# Shaping a nanobody against a DUF2267 protein

The target is a DUF2267 domain-containing protein from Siculibacillus lacustris: MTLPRDYVRAFQDFEQFLGDLKDSTLLATHNVAYAETRAVLHVFRRRLTAEQGLAFATVLPPLLRALFVEDWPIGAPVARFGDPDDLAAEVAAEREPHNVAPSSAIADVAATLRRHVDRVALDQVLAALPDGARAYWRA

The starting binder is a nanobody: EVQLVESGGGLVQAGESLRLSCAASGSTSGIRMRGWYRQPPGKQREGVAAIYSDGYILYAESVKGRFAISKANAKNTVYLQMNSLRPEDTAVYYCKVSQGVDLYWGQGTQVTVSS

Predicted starting complex, target first:
Amino acid sequence: MTLPRDYVRAFQDFEQFLGDLKDSTLLATHNVAYAETRAVLHVFRRRLTAEQGLAFATVLPPLLRALFVEDWPIGAPVARFGDPDDLAAEVAAEREPHNVAPSSAIADVAATLRRHVDRVALDQVLAALPDGARAYWRA
Amino acid sequence: EVQLVESGGGLVQAGESLRLSCAASGSTSGIRMRGWYRQPPGKQREGVAAIYSDGYILYAESVKGRFAISKANAKNTVYLQMNSLRPEDTAVYYCKVSQGVDLYWGQGTQVTVSS
Repeated sequence: MTLPRDYVRAFQDFEQFLGDLKDSTLLATHNVAYAETRAVLHVFRRRLTAEQGLAFATVLPPLLRALFVEDWPIGAPVARFGDPDDLAAEVAAEREPHNVAPSSAIADVAATLRRHVDRVALDQVLAALPDGARAYWRA
Repeated sequence: EVQLVESGGGLVQAGESLRLSCAASGSTSGIRMRGWYRQPPGKQREGVAAIYSDGYILYAESVKGRFAISKANAKNTVYLQMNSLRPEDTAVYYCKVSQGVDLYWGQGTQVTVSS
């Protein structure tokens, strides 16, 4: 089966992102890197309205964008960003209780994202989001 | 910028030990992770061990129980103690640090384990 070039490129971009995260942090597998990325994106989106989330999604590569919006419970109360240690704990809890992840998971994903997107576009979008959004994605 | 210099590599017999050192210099504040990677002959580079600024440590499954990573913050140095070495551990070993968005690599040091 032949896939459209845009889908092949989207898959390649996603594999490169996960590979970079895995290799730069010594995570064991692409699946672990995937789960960490999903957790960091989903904890972040809880601090956004749906409209704000769509604005942020514009800077993401296609499969990261799909992962960001996956299973979004539209209408849930918007959370405050809060303390970095609490955010890190929330990311860890988003995974299985016995999974061990570095306490720097948010910073690791943020650094990887900044290597894979237009940094100017990212910073412009973050400036229009609630206080704490820029700090969340500071590597 | 961060500069990294590895040392301690060499030729040893199976079952022996080696200790690798990696000294960091330059603008070293804000380093989040220090790690050891290796590239076996004809294979892709793979992660071996990492130590994070908060003390969290990771090991590749193949080296757990045999290798130990540690750091001396006052010397900006990370160490890899390699015990019970096997021929499969033969590789060029690289030091790596993560600092913000940037990744810095050392030149590598050869470790050869003969049977």

The site comprises target residues Asp23 to Leu26, the loop from Val100 to Ser104, helical residues from Ala107 to Arg115, and Ala139. The nanobody meets it with its three binding loops (CDR1 to CDR3) and framework residue Tyr37. Numbering runs sequentially along each chain, without an antibody scheme.

All structures here are computed, and every binding outcome is a prediction drawn from them, not a measurement. Substitutions are always in the binder and are made on the working design, the best so far.

## Design 1

Q: In CDR2, Tyr52 hydrogen-bonds to the target's Thr25 backbone and touches Ser104, while Tyr56 lies against target Val100, Ala101 and Pro102. What follows from changing tyrosine 52 to valine and tyrosine 56 to serine?

A: Predicted affinity is far lower, and no reliable pose emerges. Losing both rings probably removes too much packing surface.

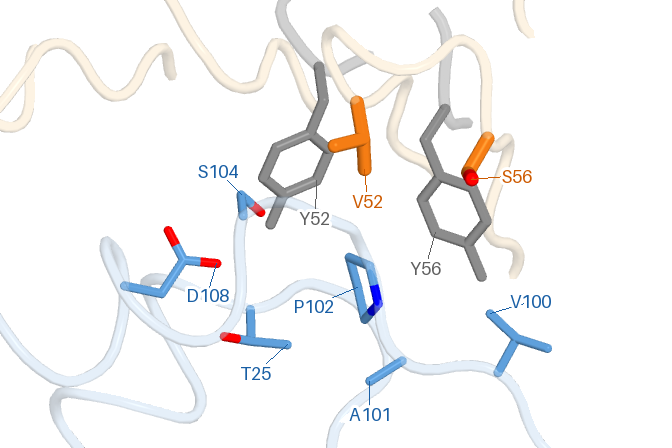
Tyrosine 52 to valine and tyrosine 56 to serine near target Thr25 and Pro102, with old side chains gray, new ones orange and target residues blue. Here and below, any dashes link polar atoms that lie close in one sampled model; the discussion ignores those that don't recur across predictions.

## Design 2

Q: Met33 in CDR1 grazes target Ser24 and Thr25, and Asp54 in CDR2 hydrogen-bonds to target Ser103. How do methionine 33 to serine and aspartate 54 to lysine fare?

A: The design is predicted to bind much worse, and its placement is uncertain. Lysine cannot accept a hydrogen bond as aspartate can, which may contribute.

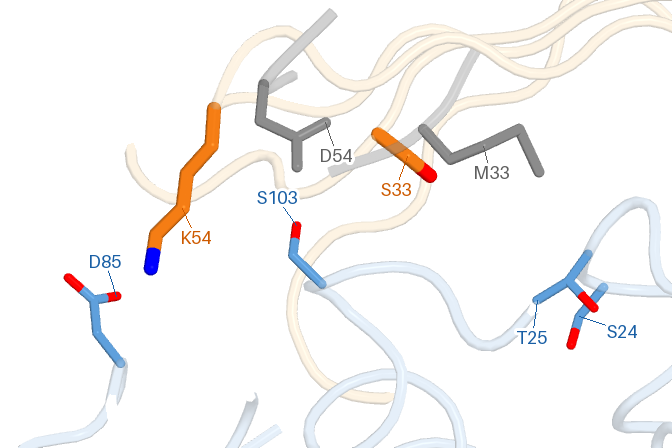
Methionine 33 to serine and aspartate 54 to lysine, with target Ser24, Thr25 and Ser103.

## Design 3

Q: Tyr56 covers target Val100 to Pro102, and Leu103 in CDR3 rests on target Ser24 and Arg115. What about tyrosine 56 to alanine with leucine 103 to tyrosine?

A: The modelled interaction gets far weaker, leaving no dependable contacts to inspect. Alanine may uncover the target loop, or tyrosine may crowd its neighbours.

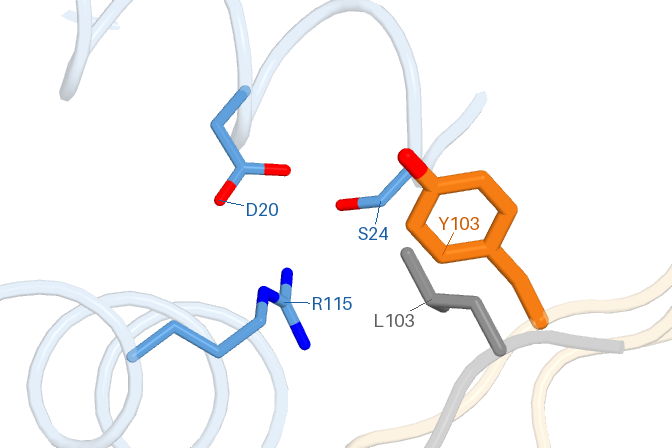
Leucine 103 to tyrosine beside target Asp20, Ser24 and Arg115.

## Design 4

Q: Met33 skims target Ser24 and Thr25, and Tyr56 leans on target Val100 to Pro102. What do methionine 33 to arginine and tyrosine 56 to phenylalanine do?

A: They are predicted to impair binding, and the pose is unresolved. Phenylalanine keeps the ring, so the new charge at 33 is a plausible but untested cause.

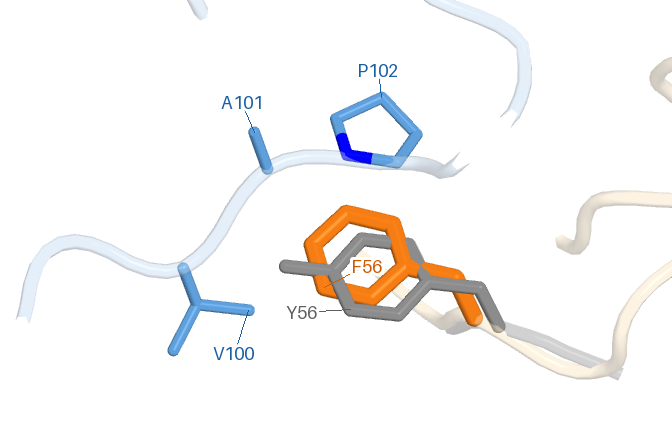
Tyrosine 56 to phenylalanine with target Val100, Ala101 and Pro102.

## Design 5

Q: Tyr59 in CDR2 only brushes target Leu26, as Ser98 in CDR3 does target Ser24. What comes of tyrosine 59 to histidine and serine 98 to tryptophan?

A: This pair underperforms badly in silico and has no trustworthy pose. Light contact need not mean spare room, and tryptophan may be too large here.

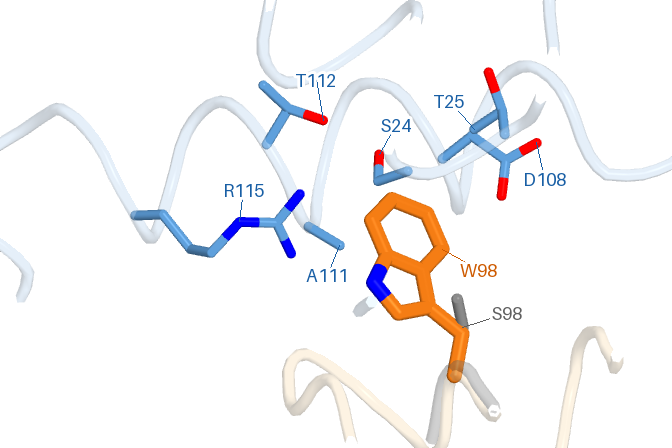
Serine 98 to tryptophan, overlaid on the working design's pose near target Ser24, Thr25 and Arg115.

## Design 6

Q: Arg32 in CDR1 forms a salt bridge with target Asp108 and touches Ser104 and Ala107. Gly100 in CDR3 just reaches target Ala111 and Ala139. How do arginine 32 to lysine and glycine 100 to alanine compare?

A: Predicted affinity is much lower, with the geometry left in doubt. Lysine keeps the charge but may miss arginine's reach, while alanine could restrict the loop's backbone.

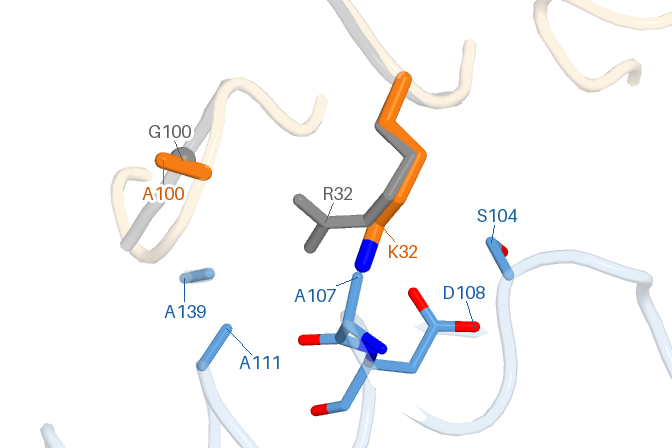
Arginine 32 to lysine and glycine 100 to alanine, overlaid on the working pose near target Asp108 and Ala111.

## Design 7

Q: Tyr56 contacts target Val100 to Pro102, and Leu103 contacts target Ser24 and Arg115. What happens with tyrosine 56 to lysine and leucine 103 to glutamate?

A: Binding is predicted to be far worse. No reliable structure shows glutamate pairing with target Arg115, and stripping water from two new charges may be costly.

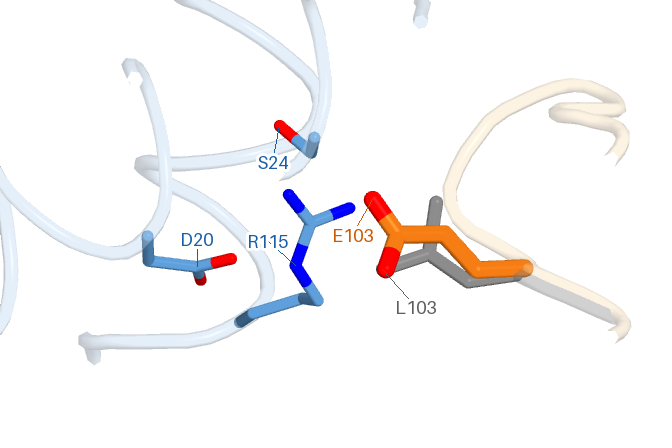
Leucine 103 to glutamate, placed on the working pose beside target Asp20, Ser24 and Arg115.

## Design 8

Q: Leu58 in CDR2 sits against target Leu26. Val101 in CDR3 meets target Arg114 and Arg115, its backbone hydrogen-bonding to the latter. What is the effect of leucine 58 to alanine and valine 101 to phenylalanine?

A: The modelled interaction weakens sharply, without a clear pose. Alanine may be too short to reach the target, and phenylalanine too bulky beside its helix.

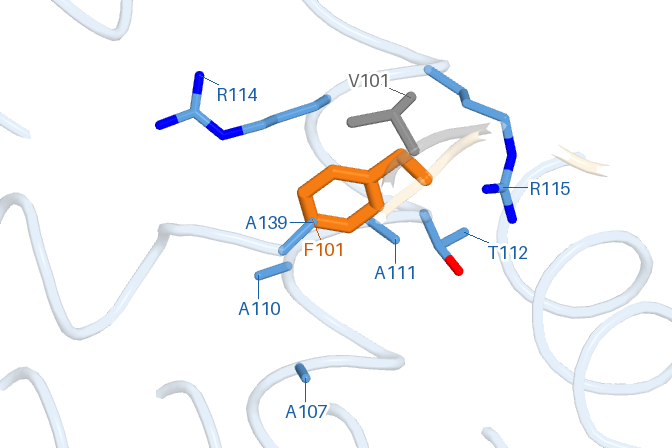
Valine 101 to phenylalanine, superimposed on the working pose near target Arg114 and Arg115.

## Design 9

Q: Arg32 pairs with target Asp108, and Val101 lies along target Arg114 and Arg115. Where do arginine 32 to tyrosine and valine 101 to threonine lead?

A: They lead to far lower predicted affinity and an uncertain interface. Tyrosine cannot form the salt bridge and threonine makes a packing side chain polar, so either could be responsible.

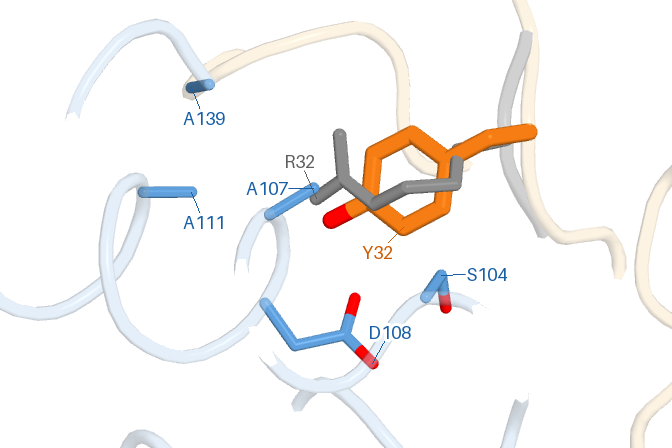
Arginine 32 to tyrosine, laid onto the working pose by target Ser104, Ala107 and Asp108.

## Design 10

Q: Tyr52 bonds to the target's Thr25 backbone, and Tyr56 covers target Val100 to Pro102. How does tyrosine 52 to arginine work with tyrosine 56 to phenylalanine?

A: The design is predicted to bind far worse and cannot be placed reliably. Flexible, charged arginine may replace a ring poorly, though phenylalanine, shared with design 4, could also contribute.

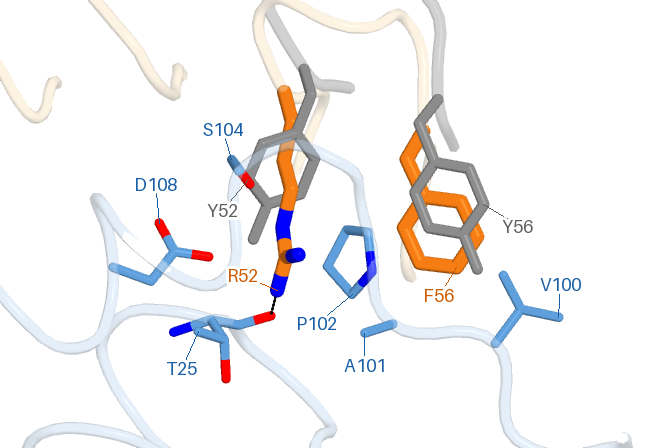
Tyrosine 52 to arginine and tyrosine 56 to phenylalanine, with target Thr25 and Val100 to Pro102.

## Design 11

Q: Arg32 bridges to target Asp108, and Leu58 touches target Leu26. What results from arginine 32 to methionine and leucine 58 to isoleucine?

A: Together they are predicted to impair binding severely. The new contacts are unknown, but losing the charge pair is a likely cost, and isoleucine's earlier branching may add to it.

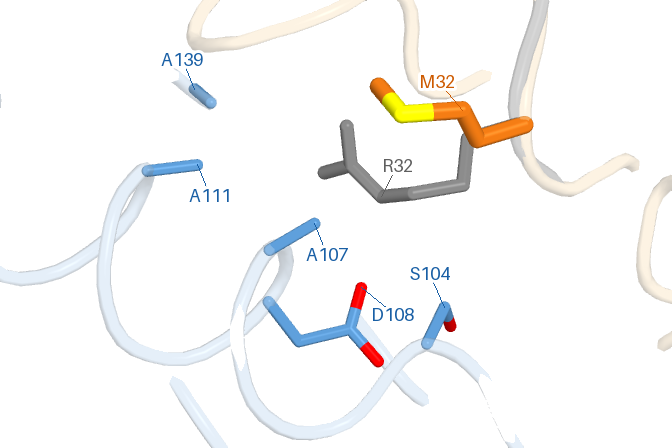
Arginine 32 to methionine, overlaid on the working pose near target Ala107 and Asp108.

## Design 12

Q: Tyr59 scarcely meets target Leu26, while Leu103 rests against target Ser24 and Arg115. What about tyrosine 59 to asparagine and leucine 103 to valine?

A: The modelled interaction is much weaker, with no convincing pose to explain why. Valine may fall short of the target, or Tyr59 may help support CDR2.

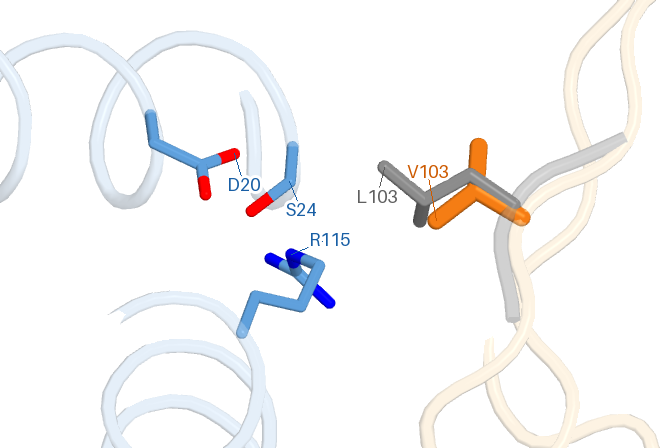
Leucine 103 to valine, set on the working pose with target Asp20, Ser24 and Arg115.

## Design 13

Q: Tyr52 engages target Thr25 and Ser104, and Leu58 meets target Leu26. How do tyrosine 52 to isoleucine and leucine 58 to glutamine perform?

A: They underperform by a wide margin in silico, so the starting sequence remains the working design. The pose is unsettled, but isoleucine, like valine, may fit poorly in place of a flat ring.

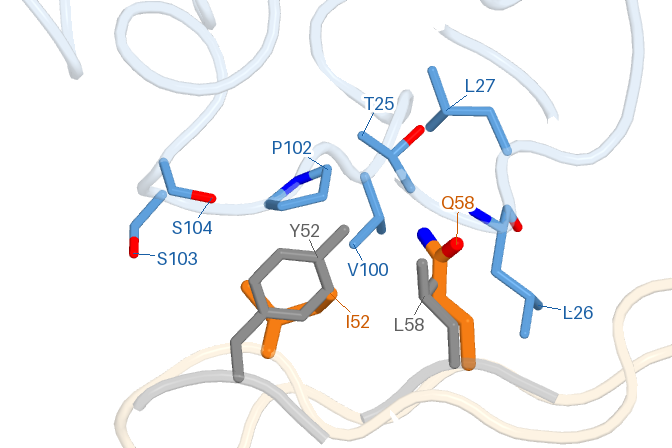
Tyrosine 52 to isoleucine and leucine 58 to glutamine, overlaid on the working pose near target Thr25, Leu26 and Ser104.

## Design 14

Q: With Tyr52 again on target Thr25 and Ser104, and Leu58 on target Leu26, what follows from tyrosine 52 to histidine and leucine 58 to asparagine?

A: Predicted affinity is far higher, and both substitutions enter the working design. His52 keeps the hydrogen bond to the target's Thr25 backbone and packs against Thr25 and Pro102. Asn58 hydrogen-bonds to the target's Leu26 backbone and touches Ala28.

Elsewhere, binder Asp54 gains contact with target Pro102 and a bond to the Ser103 backbone. Binder Arg32 and Val101 lose their packing against target Ser104 and Arg115, respectively. A compact ring and a short amide probably let CDR2 settle against exposed backbone, though neither can be credited alone.

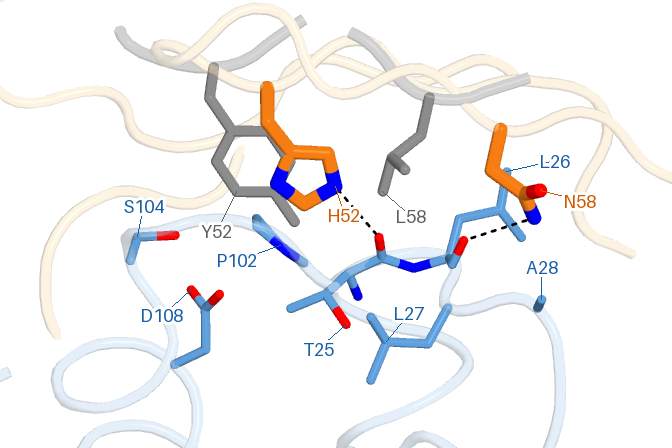
Tyrosine 52 to histidine and leucine 58 to asparagine, with target Thr25, Leu26, Ala28 and Pro102.

## Design 15

Q: Arg32 touches target Ala107 and pairs with Asp108, while Ser98 now hydrogen-bonds to the target's Ser24 backbone. What do arginine 32 to glutamate and serine 98 to methionine do?

A: The design is predicted to bind much worse than the working design and lacks a dependable pose. Glutamate probably repels target Asp108, and methionine has no hydroxyl to offer the backbone.

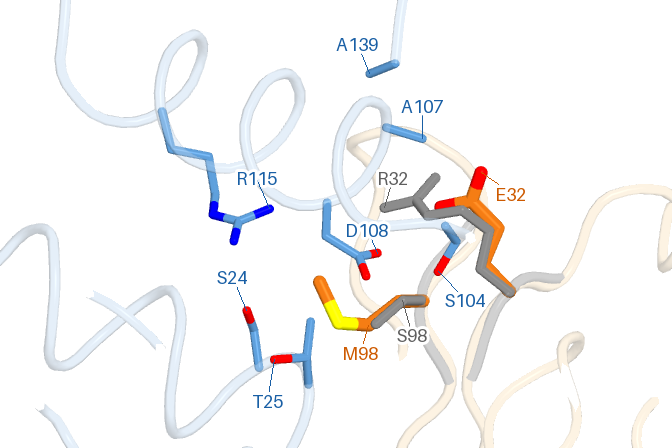
Arginine 32 to glutamate and serine 98 to methionine, laid onto the working pose near target Ser24 and Asp108.

## Design 16

Q: Gly100 lightly contacts target Ala111 and Ala139, and Leu103 lies on target Ser24 and Arg115. How do glycine 100 to asparagine and leucine 103 to glutamine fare?

A: The modelled interaction gets far weaker, and the arrangement is uncertain. CDR3 may need glycine's flexibility, leucine's nonpolar shape, or both.

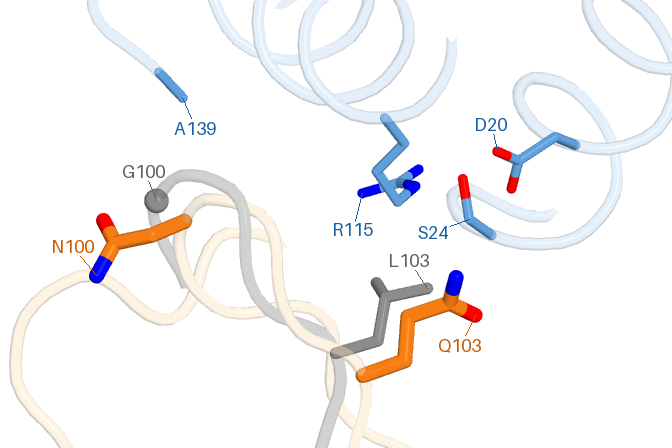
Glycine 100 to asparagine and leucine 103 to glutamine, with target Ser24, Arg115 and Ala139.

## Design 17

Q: Tyr56 covers target Val100 to Pro102, while Lys96 in CDR3 hardly reaches target Asp23 and Ser24. What comes of tyrosine 56 to methionine and lysine 96 to arginine?

A: The pair is predicted to improve binding, and both are kept. Met56 covers the same three target residues. Arg96 forms a salt bridge with target Asp23, packs against Ser24 and hydrogen-bonds to both backbones. Binder Tyr37 and Asn58 shift their packing onto target Leu26, from Asp23 and Ala28 respectively.

Arginine's broad charged tip can engage several partners, which plausibly explains the gain, although methionine's share is not separated.

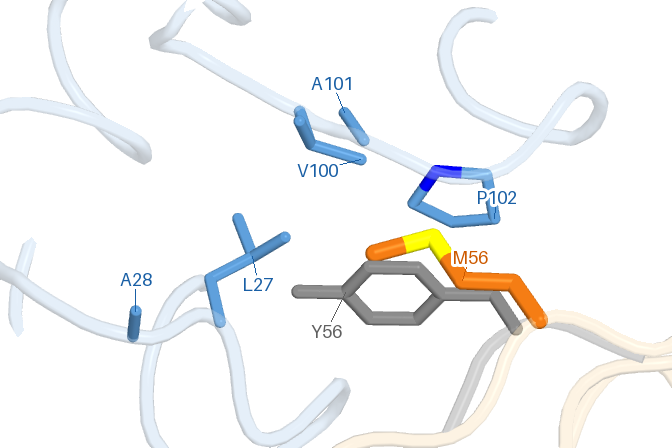
Tyrosine 56 to methionine beside target Val100, Ala101 and Pro102.

## The resulting nanobody

Design 17 is the best overall and is predicted to bind far better than the start. It carries His52, Met56, Asn58 and Arg96: EVQLVESGGGLVQAGESLRLSCAASGSTSGIRMRGWYRQPPGKQREGVAAIHSDGMINYAESVKGRFAISKANAKNTVYLQMNSLRPEDTAVYYCRVSQGVDLYWGQGTQVTVSS

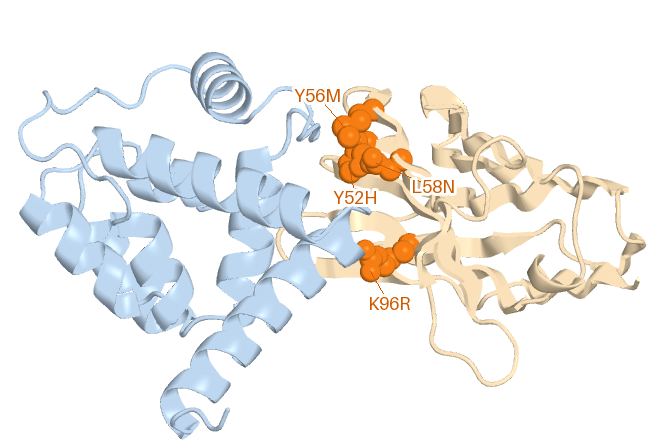
The whole final complex, with the target pale blue, the binder pale orange and side chains that differ from the start as orange spheres.

## What this target wants from a binder

The predictions favor hydrogen bonds to the target's backbone from Asp23 to Thr25, supplied by binder Tyr37, His52, Arg96 and Ser98. In CDR2 they favor a compact polar ring at 52 together with a short amide at 58, which joins Tyr37 and Ala50 around target Leu26.

On the target loop from Val100 to Ser103, the preferred model has a sizeable uncharged side chain at binder position 56, not necessarily aromatic, and a hydrogen-bonding aspartate at 54. Binder Arg32 and Arg96 pair with target Asp108 and Asp23. The medium nonpolar side chains of binder Val101 and Leu103 rest on target Arg114 and Ser24.

The predictions disfavor designs that replace Arg32, even with lysine, remove the ring at 52, reverse the charge at 54, put a small or charged residue at 56, enlarge Ser98 or Gly100, or alter Met33, Tyr59, Val101 or Leu103. Because every substitution comes with a partner, each single-position preference remains an inference.